# Side-chain choices in a nanobody against usherin

The target is a fibronectin type-III domain of human usherin: PEGIPSPELFSDTPTSVIISWQPPTHPNGLVENFTIERRVKGKEEVTTLVTLPRSHSMRFIDKTSALSPWTKYEYRVLMSTLHGGTNSSAWVEVTTRPS

The starting nanobody, numbered sequentially like the target, is: ELQLVESGGGLVQAGGSLTVSCAASGFTFSTGFMGWSRQAPGKERELVAYITRWGRIDYEDTVKGRFTISRDNAKNTLYLQMNSLKPEDTAMYYCARGDGYSANMQYWGQGTQVTVSG

The two are predicted to dock like this:
Amino acid sequence: PEGIPSPELFSDTPTSVIISWQPPTHPNGLVENFTIERRVKGKEEVTTLVTLPRSHSMRFIDKTSALSPWTKYEYRVLMSTLHGGTNSSAWVEVTTRPS
Amino acid sequence: ELQLVESGGGLVQAGGSLTVSCAASGFTFSTGFMGWSRQAPGKERELVAYITRWGRIDYEDTVKGRFTISRDNAKNTLYLQMNSLKPEDTAMYYCARGDGYSANMQYWGQGTQVTVSG
Repeated sequence: PEGIPSPELFSDTPTSVIISWQPPTHPNGLVENFTIERRVKGKEEVTTLVTLPRSHSMRFIDKTSALSPWTKYEYRVLMSTLHGGTNSSAWVEVTTRPS
Repeated sequence: ELQLVESGGGLVQAGGSLTVSCAASGFTFSTGFMGWSRQAPGKERELVAYITRWGRIDYEDTVKGRFTISRDNAKNTLYLQMNSLKPEDTAMYYCARGDGYSANMQYWGQGTQVTVSG
């Protein structure tokens, strides 16, 4: 798929982030799943949080104990289609709320 | 400077209705995340309802069908209409706005108390 929009991110609490996204503008096939990835800003290590089926509401709440308050994280969404493989959005930054 | 001010909270009997409002200044509502969270005594804050920057509205399951979020961009005001209120809806309700995109700034109001007596 192509045209993967960047997700919208919002830190509801100091240790949670709400991720919302939209389907690809050029899916090139049926969307099979969405994968949410996170990294700490400035670090290369990428954490795969979840892979969600196409029927999912395109919303995910990251409430892992790994999130620290007042910390910069980046998230992206990967989308897979039946015949078009996997592609990703750009990384988007969010800063968690302070304690 | 962005300010968010909640109002409209109060005491209401179970089964009743109440609308809370959030007035914003310093930013245009037409872009970015807007939503309502609540925190009951002894519980974690939870997202109740929100509108994405694309206009999609989502609700937490226990309020779906009873609560309606809306916004009036001309008045820079976000609303939460709450119907069929239950004692478990008792909480401090917070309005929030965020860019969600590349923001280093996310904004919260001071909250408005809603108390549902049964």

All structures and binding effects here are computed estimates that await experimental confirmation.

## 1. Gly98 to Leu

Gly98, in the binder's CDR3 loop, grazes target Phe10. Against the parent sequence, meaning the best design so far, leucine here likely loses heavily on predicted binding and is not kept. No reliable pose emerges. This loop may be unable to accommodate a branched side chain in place of flexible glycine.

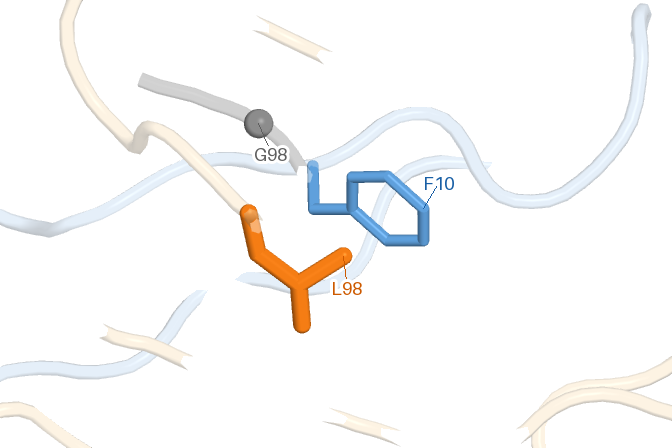
Gly98 to Leu is shown beside target Phe10, with the old residue gray, the new one orange and the target blue. In every panel, a dashed line is a polar contact in that particular model; the discussion ignores those that don't recur across predictions.

## 2. Gly100 to Met

The change is Gly100 to Met, where CDR3 brushes target Pro7, Glu8 and Leu9. The predicted hold on the target is looser, and the parent sequence stands. The candidate cannot be placed with confidence, so contacts offer no explanation.

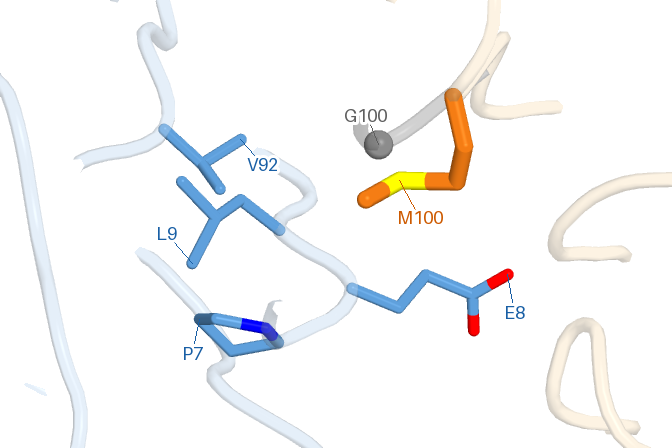
Gly100 to Met is laid onto the parent's pose near target Pro7, Glu8, Leu9 and Val92.

## 3. Phe33 to Thr, Tyr50 to Val and Trp54 to His

Binder Phe33, in CDR1, lies against target Glu8 and Phe10, with a backbone hydrogen bond to Glu8. In CDR2, Tyr50 packs and hydrogen-bonds with target Arg59, while Trp54 covers target Glu8, Ser20, Trp21 and Gln22.

The computed effect of all three changes on binding is a large reduction, and none is kept. There is no dependable pose. Smaller side chains probably cover the target's strands less well, although no single change can be blamed.

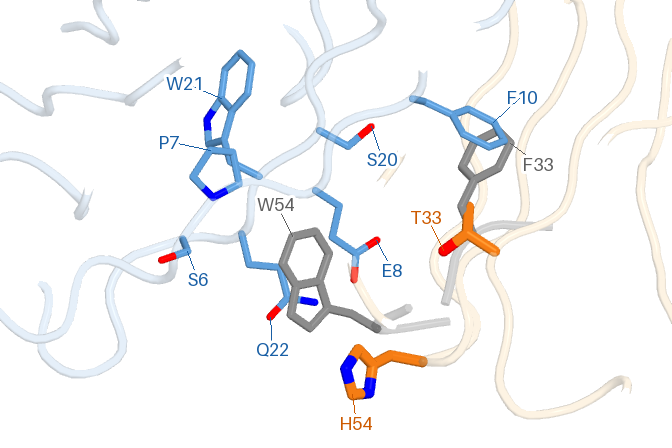
Trp54 to His and Phe33 to Thr appear with target residues including Glu8, Phe10 and Trp21.

## 4. Trp54 to Gln and Arg56 to Gln

Binder Trp54 rests on the patch around target Glu8 and Trp21, and binder Arg56 hydrogen-bonds to the backbone of target Trp21 and Met58. With glutamine at both positions, the candidate is predicted to lose to the parent sequence by a wide margin and is dropped. Its placement is uncertain. Glutamine can form hydrogen bonds but lacks tryptophan's broad face, a plausible part of the cost.

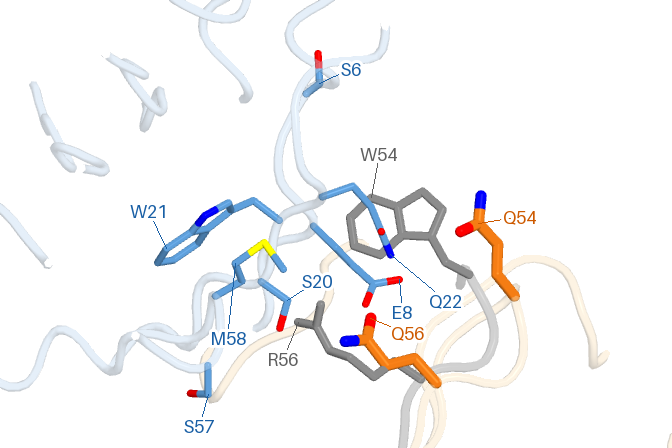
Trp54 to Gln and Arg56 to Gln are laid onto the parent's pose near target Glu8, Trp21, Gln22 and Met58.

## 5. Asp99 to Gly and Ala103 to Gly

Both changes fall in CDR3, where Asp99 has no lasting target contact and Ala103 skims target Glu93, Val94 and Thr95. The modelled hold is tighter, and this candidate becomes the parent sequence.

Gly99 remains out of contact, and Gly103 only brushes target Leu9, Glu93 and Val94, so contacts do not explain the gain. The glycines may let the loop settle more easily, or removing a negative charge may help near an acidic surface.

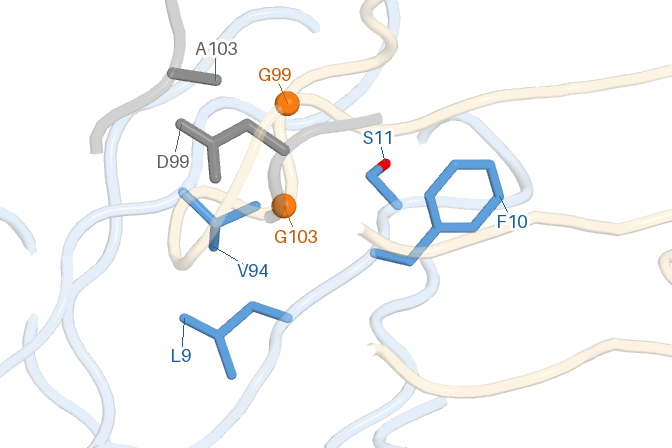
Ala103 to Gly and Asp99 to Gly appear near target Leu9, Phe10, Ser11 and Val94, with the old binder laid onto the new pose.

## 6. Gly98 to Leu

In the new parent sequence, binder Gly98 makes no steady contact. The expected effect of leucine on binding is a reduction, so glycine stays. Leu98 settles against target Phe10 and binder Arg53 gains a salt bridge to target Glu8, but binder Phe33 loses its backbone hydrogen bond to that glutamate. Fitting the leucine into this loop may cost more than its packing returns.

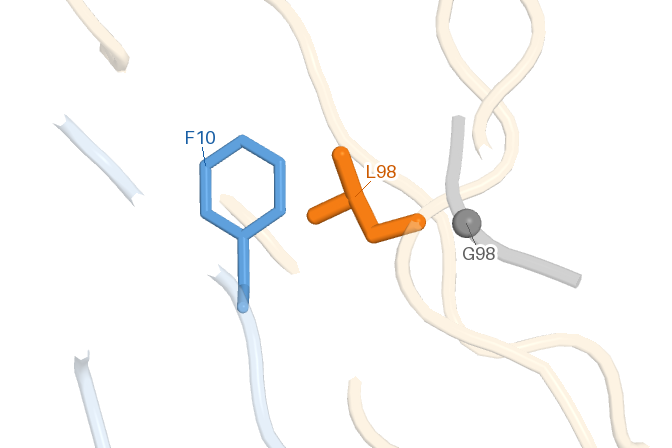
Gly98 to Leu is shown with target Phe10.

## 7. Ser102 to Arg

Binder Ser102 lightly touches target Glu93. Against the parent sequence, arginine likely loses on predicted binding and is set aside. Despite the nearby acid, Arg102 finds no stable partner, although binder Trp54 gains a hydrogen bond to target Gln22. These contacts leave the loss unexplained.

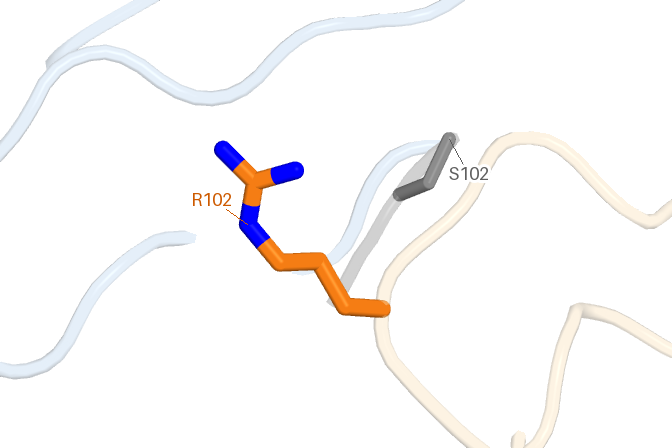
Ser102 to Arg is shown with the old binder laid onto the new pose and no target residue close enough to draw.

## 8. Asp58 to Asn and Gly100 to Lys

Binder Asp58 lies against target Arg59, while binder Gly100 now has no regular partner. With both changes, the predicted hold is neither tighter nor looser, and the parent sequence remains.

Neither new residue engages the target steadily, and the pose shifts. Binder Tyr50 reaches target Phe10, and binder Thr52 packs and hydrogen-bonds with target Glu8. Binder Phe33 gives up its bond to Glu8 and its packing on Phe10, while binder Arg45 escapes the like charge of target Arg97. Gains and losses appear to cancel.

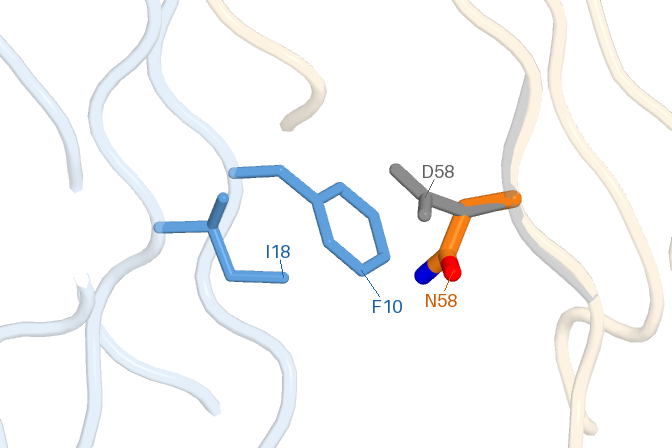
Asp58 to Asn appears near target Phe10 and Ile18, with the old binder laid onto the new pose.

## 9. Tyr50 to Ser and Arg56 to Tyr

Binder Tyr50 rests on target Ile18 and Arg59 and hydrogen-bonds to the latter; binder Arg56 bonds to the backbone of target Trp21 and Met58. The pair's computed effect on binding is a reduction, and neither change is retained.

Ser50 scarcely reaches target Arg59, and Tyr56 leans on target Gln22 without the backbone bonds. Hydrogen bonds from binder Arg53 to target Ser6 and from binder Asn104 to target Thr95 also vanish, suggesting a cost spread across the interface.

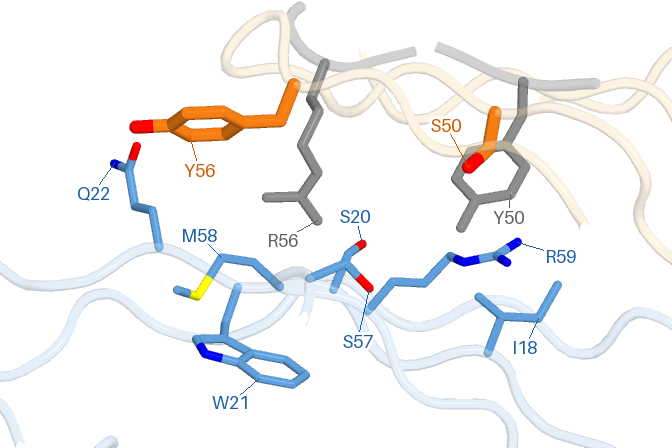
Arg56 to Tyr and Tyr50 to Ser appear with target residues including Ile18, Gln22, Met58 and Arg59.

## 10. Phe33 to Tyr

This change adds a hydroxyl to the binder ring that sits on target Glu8 and Phe10. Tyrosine is predicted to lose badly on binding, leaving the parent sequence in place. No trustworthy pose results. The ring probably occupies a snug site with neither room nor a hydrogen-bonding partner for a polar tip.

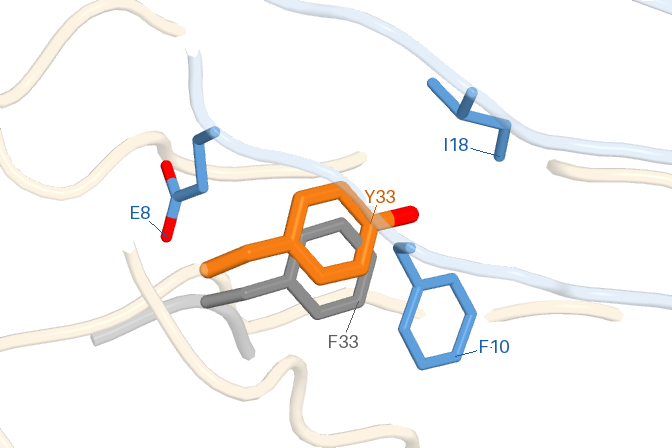
Phe33 to Tyr is shown with target Glu8, Phe10 and Ile18.

## 11. Tyr50 to Arg and Asn104 to Tyr

Binder Tyr50 contacts target Ile18 and Arg59, and binder Asn104 hydrogen-bonds to target Thr95. After both changes the modelled hold is about the same, so the parent sequence is retained.

In a shifted pose, Arg50 forms a salt bridge with target Glu8 and lies on Phe10, while Tyr104 spreads over target Ser11 and Thr95 through Pro98. Binder Leu47 leaves target Ile18, and binder Arg53 loses its bond to target Ser6. The new contacts seem to compensate for the old without surpassing them.

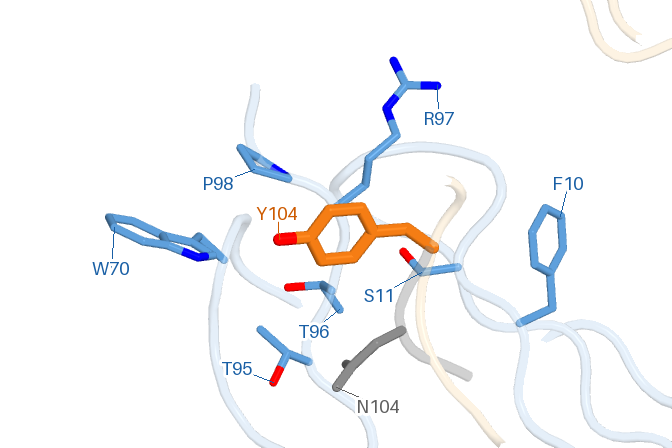
Asn104 to Tyr appears with target residues including Ser11, Thr95, Arg97 and Pro98.

## 12. Arg56 to Thr and Tyr101 to Thr

Binder Arg56 bonds to the backbone of target Trp21 and Met58, whereas binder Tyr101 merely grazes target Val92. The predicted effect of the two threonines on binding is neutral, and they are not adopted. Thr56 has no steady contact, and Thr101 still grazes Val92. Either the arginine's bonds are dispensable here, or a smaller residue at 101 offsets their loss.

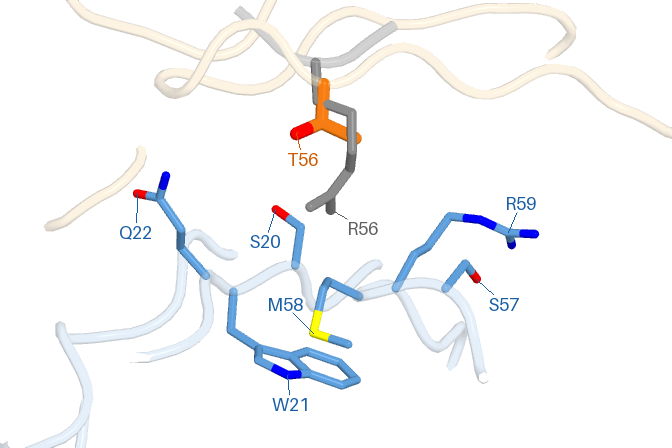
Arg56 to Thr is shown with target residues including Trp21, Gln22 and Met58.

## 13. Gly32 to Lys

Gly32, in CDR1, just meets target Glu8. Against the parent sequence, lysine likely loses greatly on computed binding and is discarded. The candidate has no convincing pose. Although the charges are complementary, a long side chain may crowd the site where neighbouring binder Phe33 meets the target.

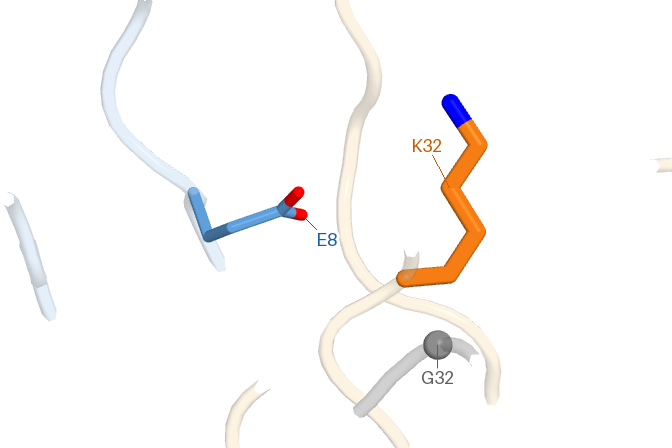
Gly32 to Lys is shown beside target Glu8.

## 14. Ser102 to Pro

The change is Ser102 to Pro, at the binder's glancing contact with target Glu93. The predicted hold is tighter, and proline joins the parent sequence.

Pro102 itself has no persistent contact. Binder Arg56 gains a hydrogen bond to target Gln22, binder Asn104 trades a bond to target Thr95 for one to the backbone of Glu93, and binder Tyr50 stops packing against target Arg59. Proline restricts backbone rotation and may favor a loop shape that presents its neighbours well.

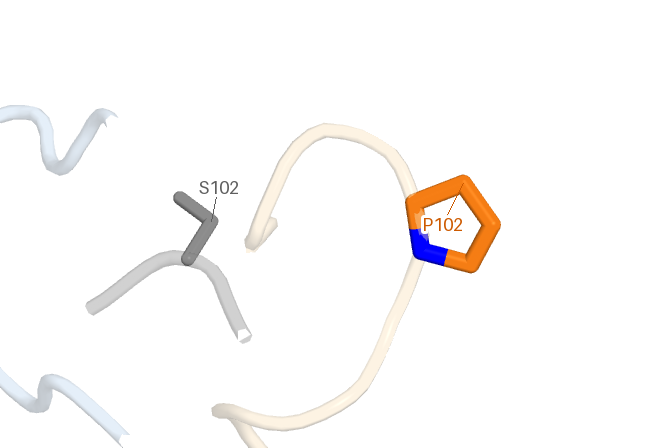
Ser102 to Pro is shown with the old binder laid onto the new pose and no target residue within drawing range.

## 15. Gly98 to Leu

With Pro102 in place, binder Gly98 lightly touches target Phe10. The computed effect of leucine on binding is a large reduction, and the parent sequence stands.

Leu98 again packs against Phe10, and binder Arg53 bridges to target Glu8. However, binder Ala96 loses its own packing on Phe10, binder Arg45 its packing on target Arg97, and binder Arg56 its bond to target Gln22. In this loop, leucine seems to gain its place at the expense of other contacts.

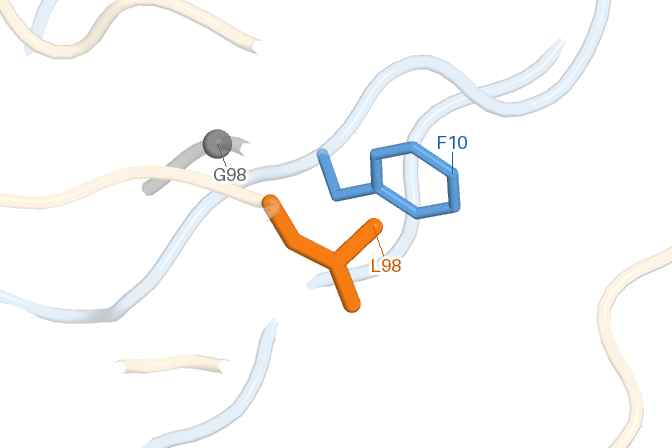
Gly98 to Leu appears next to target Phe10.

## 16. Phe29 to Leu, Gly98 to Leu and Tyr101 to Gly

Binder Phe29 and Tyr101 have no steady target contact, and Gly98 grazes target Phe10. Together, the three changes likely win on predicted binding, and all pass into the parent sequence.

Leu98 rests on Phe10, while Leu29 and Gly101 stay out of contact. Binder Phe33 gains packing on target Leu9, and target Glu8 gains packing from binder Thr52 and a salt bridge from binder Arg53. Some contacts with target Ser20, Met58 and Arg97 are lost.

The leucine packing and salt bridge also occur in candidates 6 and 15, so they cannot alone explain the gain. Gly101 may give CDR3 the freedom to seat Leu98, or Leu29 may adjust CDR1; their contributions are not separated.

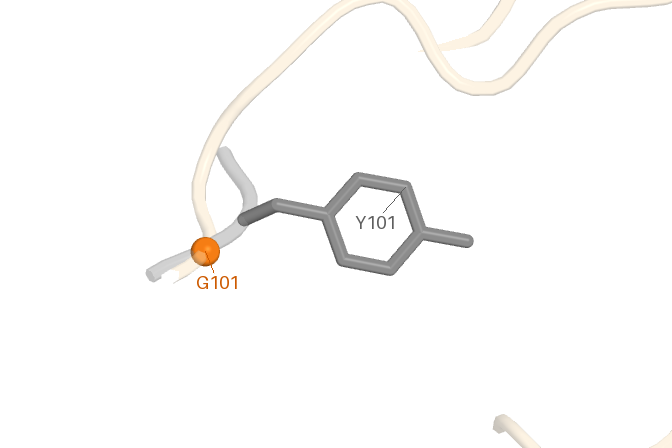
Tyr101 to Gly is shown with no target residue near enough to draw.

## 17. Arg53 to Pro

Binder Arg53 hydrogen-bonds to the backbone of target Ser6 and holds target Glu8 through packing, a salt bridge and a backbone hydrogen bond. With proline, the modelled hold is far looser, so arginine stays. The binder adopts a different pose, in which Pro53 only brushes target Ser20. Proline has neither a positive charge nor a backbone NH, which probably undoes the recognition of Glu8.

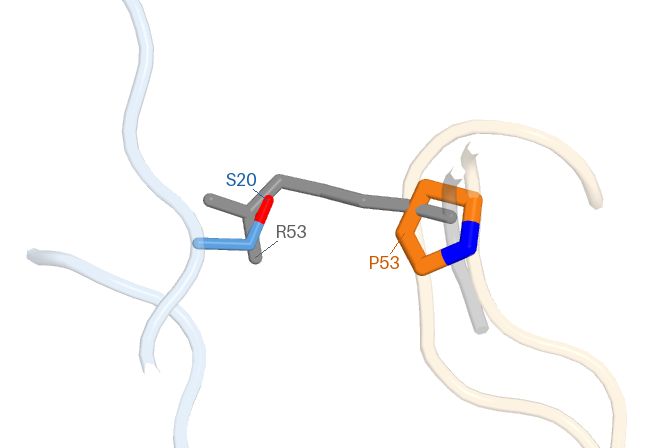
Arg53 to Pro appears near target Ser20, with the old binder laid onto the new pose.

## 18. Thr31 to Ser and Arg56 to Tyr

Binder Thr31 has no lasting contact, while binder Arg56 hydrogen-bonds to target Gln22 and the backbone of Trp21 and lies on Met58. The pair's expected effect on binding is a large reduction, and the parent sequence is unchanged.

Ser31 remains out of contact, and Tyr56 keeps only the Met58 packing. Binder Leu47 and Arg53 lose hydrogen bonds to target Asp12 and Ser6, respectively, and binder Trp54 leaves target Pro7. A rigid ring at 56 may disturb its neighbours more than a small threonine does, though Ser31 could contribute.

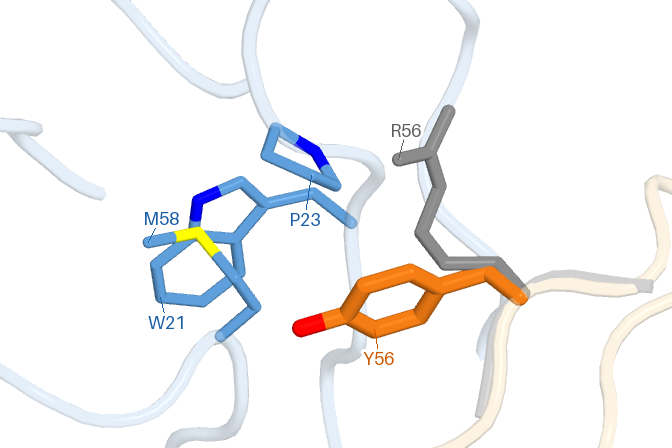
Arg56 to Tyr appears near target Trp21, Pro23 and Met58, with the old binder laid onto the new pose.

## What the target favors

Candidate 16 ranks best overall, with a confidently modelled interface and far better predicted binding than the start. It carries Leu29, Leu98, Gly99, Gly101, Pro102 and Gly103.

Its sequence is: ELQLVESGGGLVQAGGSLTVSCAASGFTLSTGFMGWSRQAPGKERELVAYITRWGRIDYEDTVKGRFTISRDNAKNTLYLQMNSLKPEDTAMYYCARLGGGPGNMQYWGQGTQVTVSG

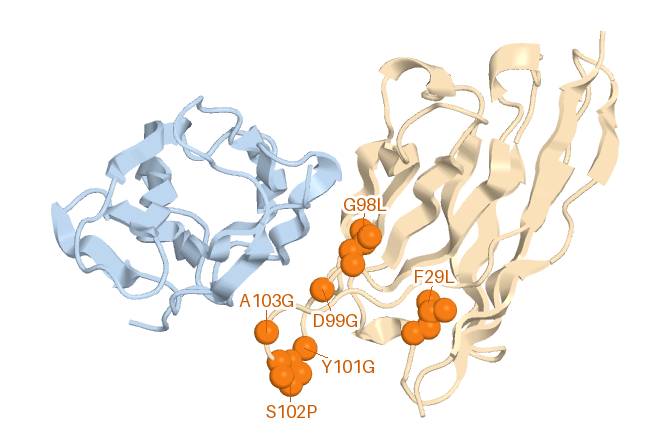
The whole complex shows the target in pale blue and the binder in pale orange, with side chains that differ from the start as orange spheres.

The predictions favor a binder organized around target Glu8 and Phe10. Glu8 is met by the positive charge and backbone of binder Arg53, with Phe33, Thr52 and Trp54 packed around it. Phe10 takes a largely hydrophobic cover from binder Phe33, Leu47, Leu98, Gln106 and Trp108.

Around this core, they favor a broad aromatic at binder position 54 and hydrogen-bonding side chains at 56 and 104, while binder Asp58 pairs with target Arg59. Positions 50, 56, 58 and 104 appear more negotiable, since each is replaced in a candidate that ties. In CDR3, the preferred loop combines glycines with Pro102, and Leu98 is favored only alongside Leu29 and Gly101.

The predictions argue against lysine at binder position 32, tyrosine at 33, proline at 53, methionine at 100 and arginine at 102. They also disfavor the combinations that shrink Trp54 or put tyrosine at 56, and leucine at 98 without its accompanying changes.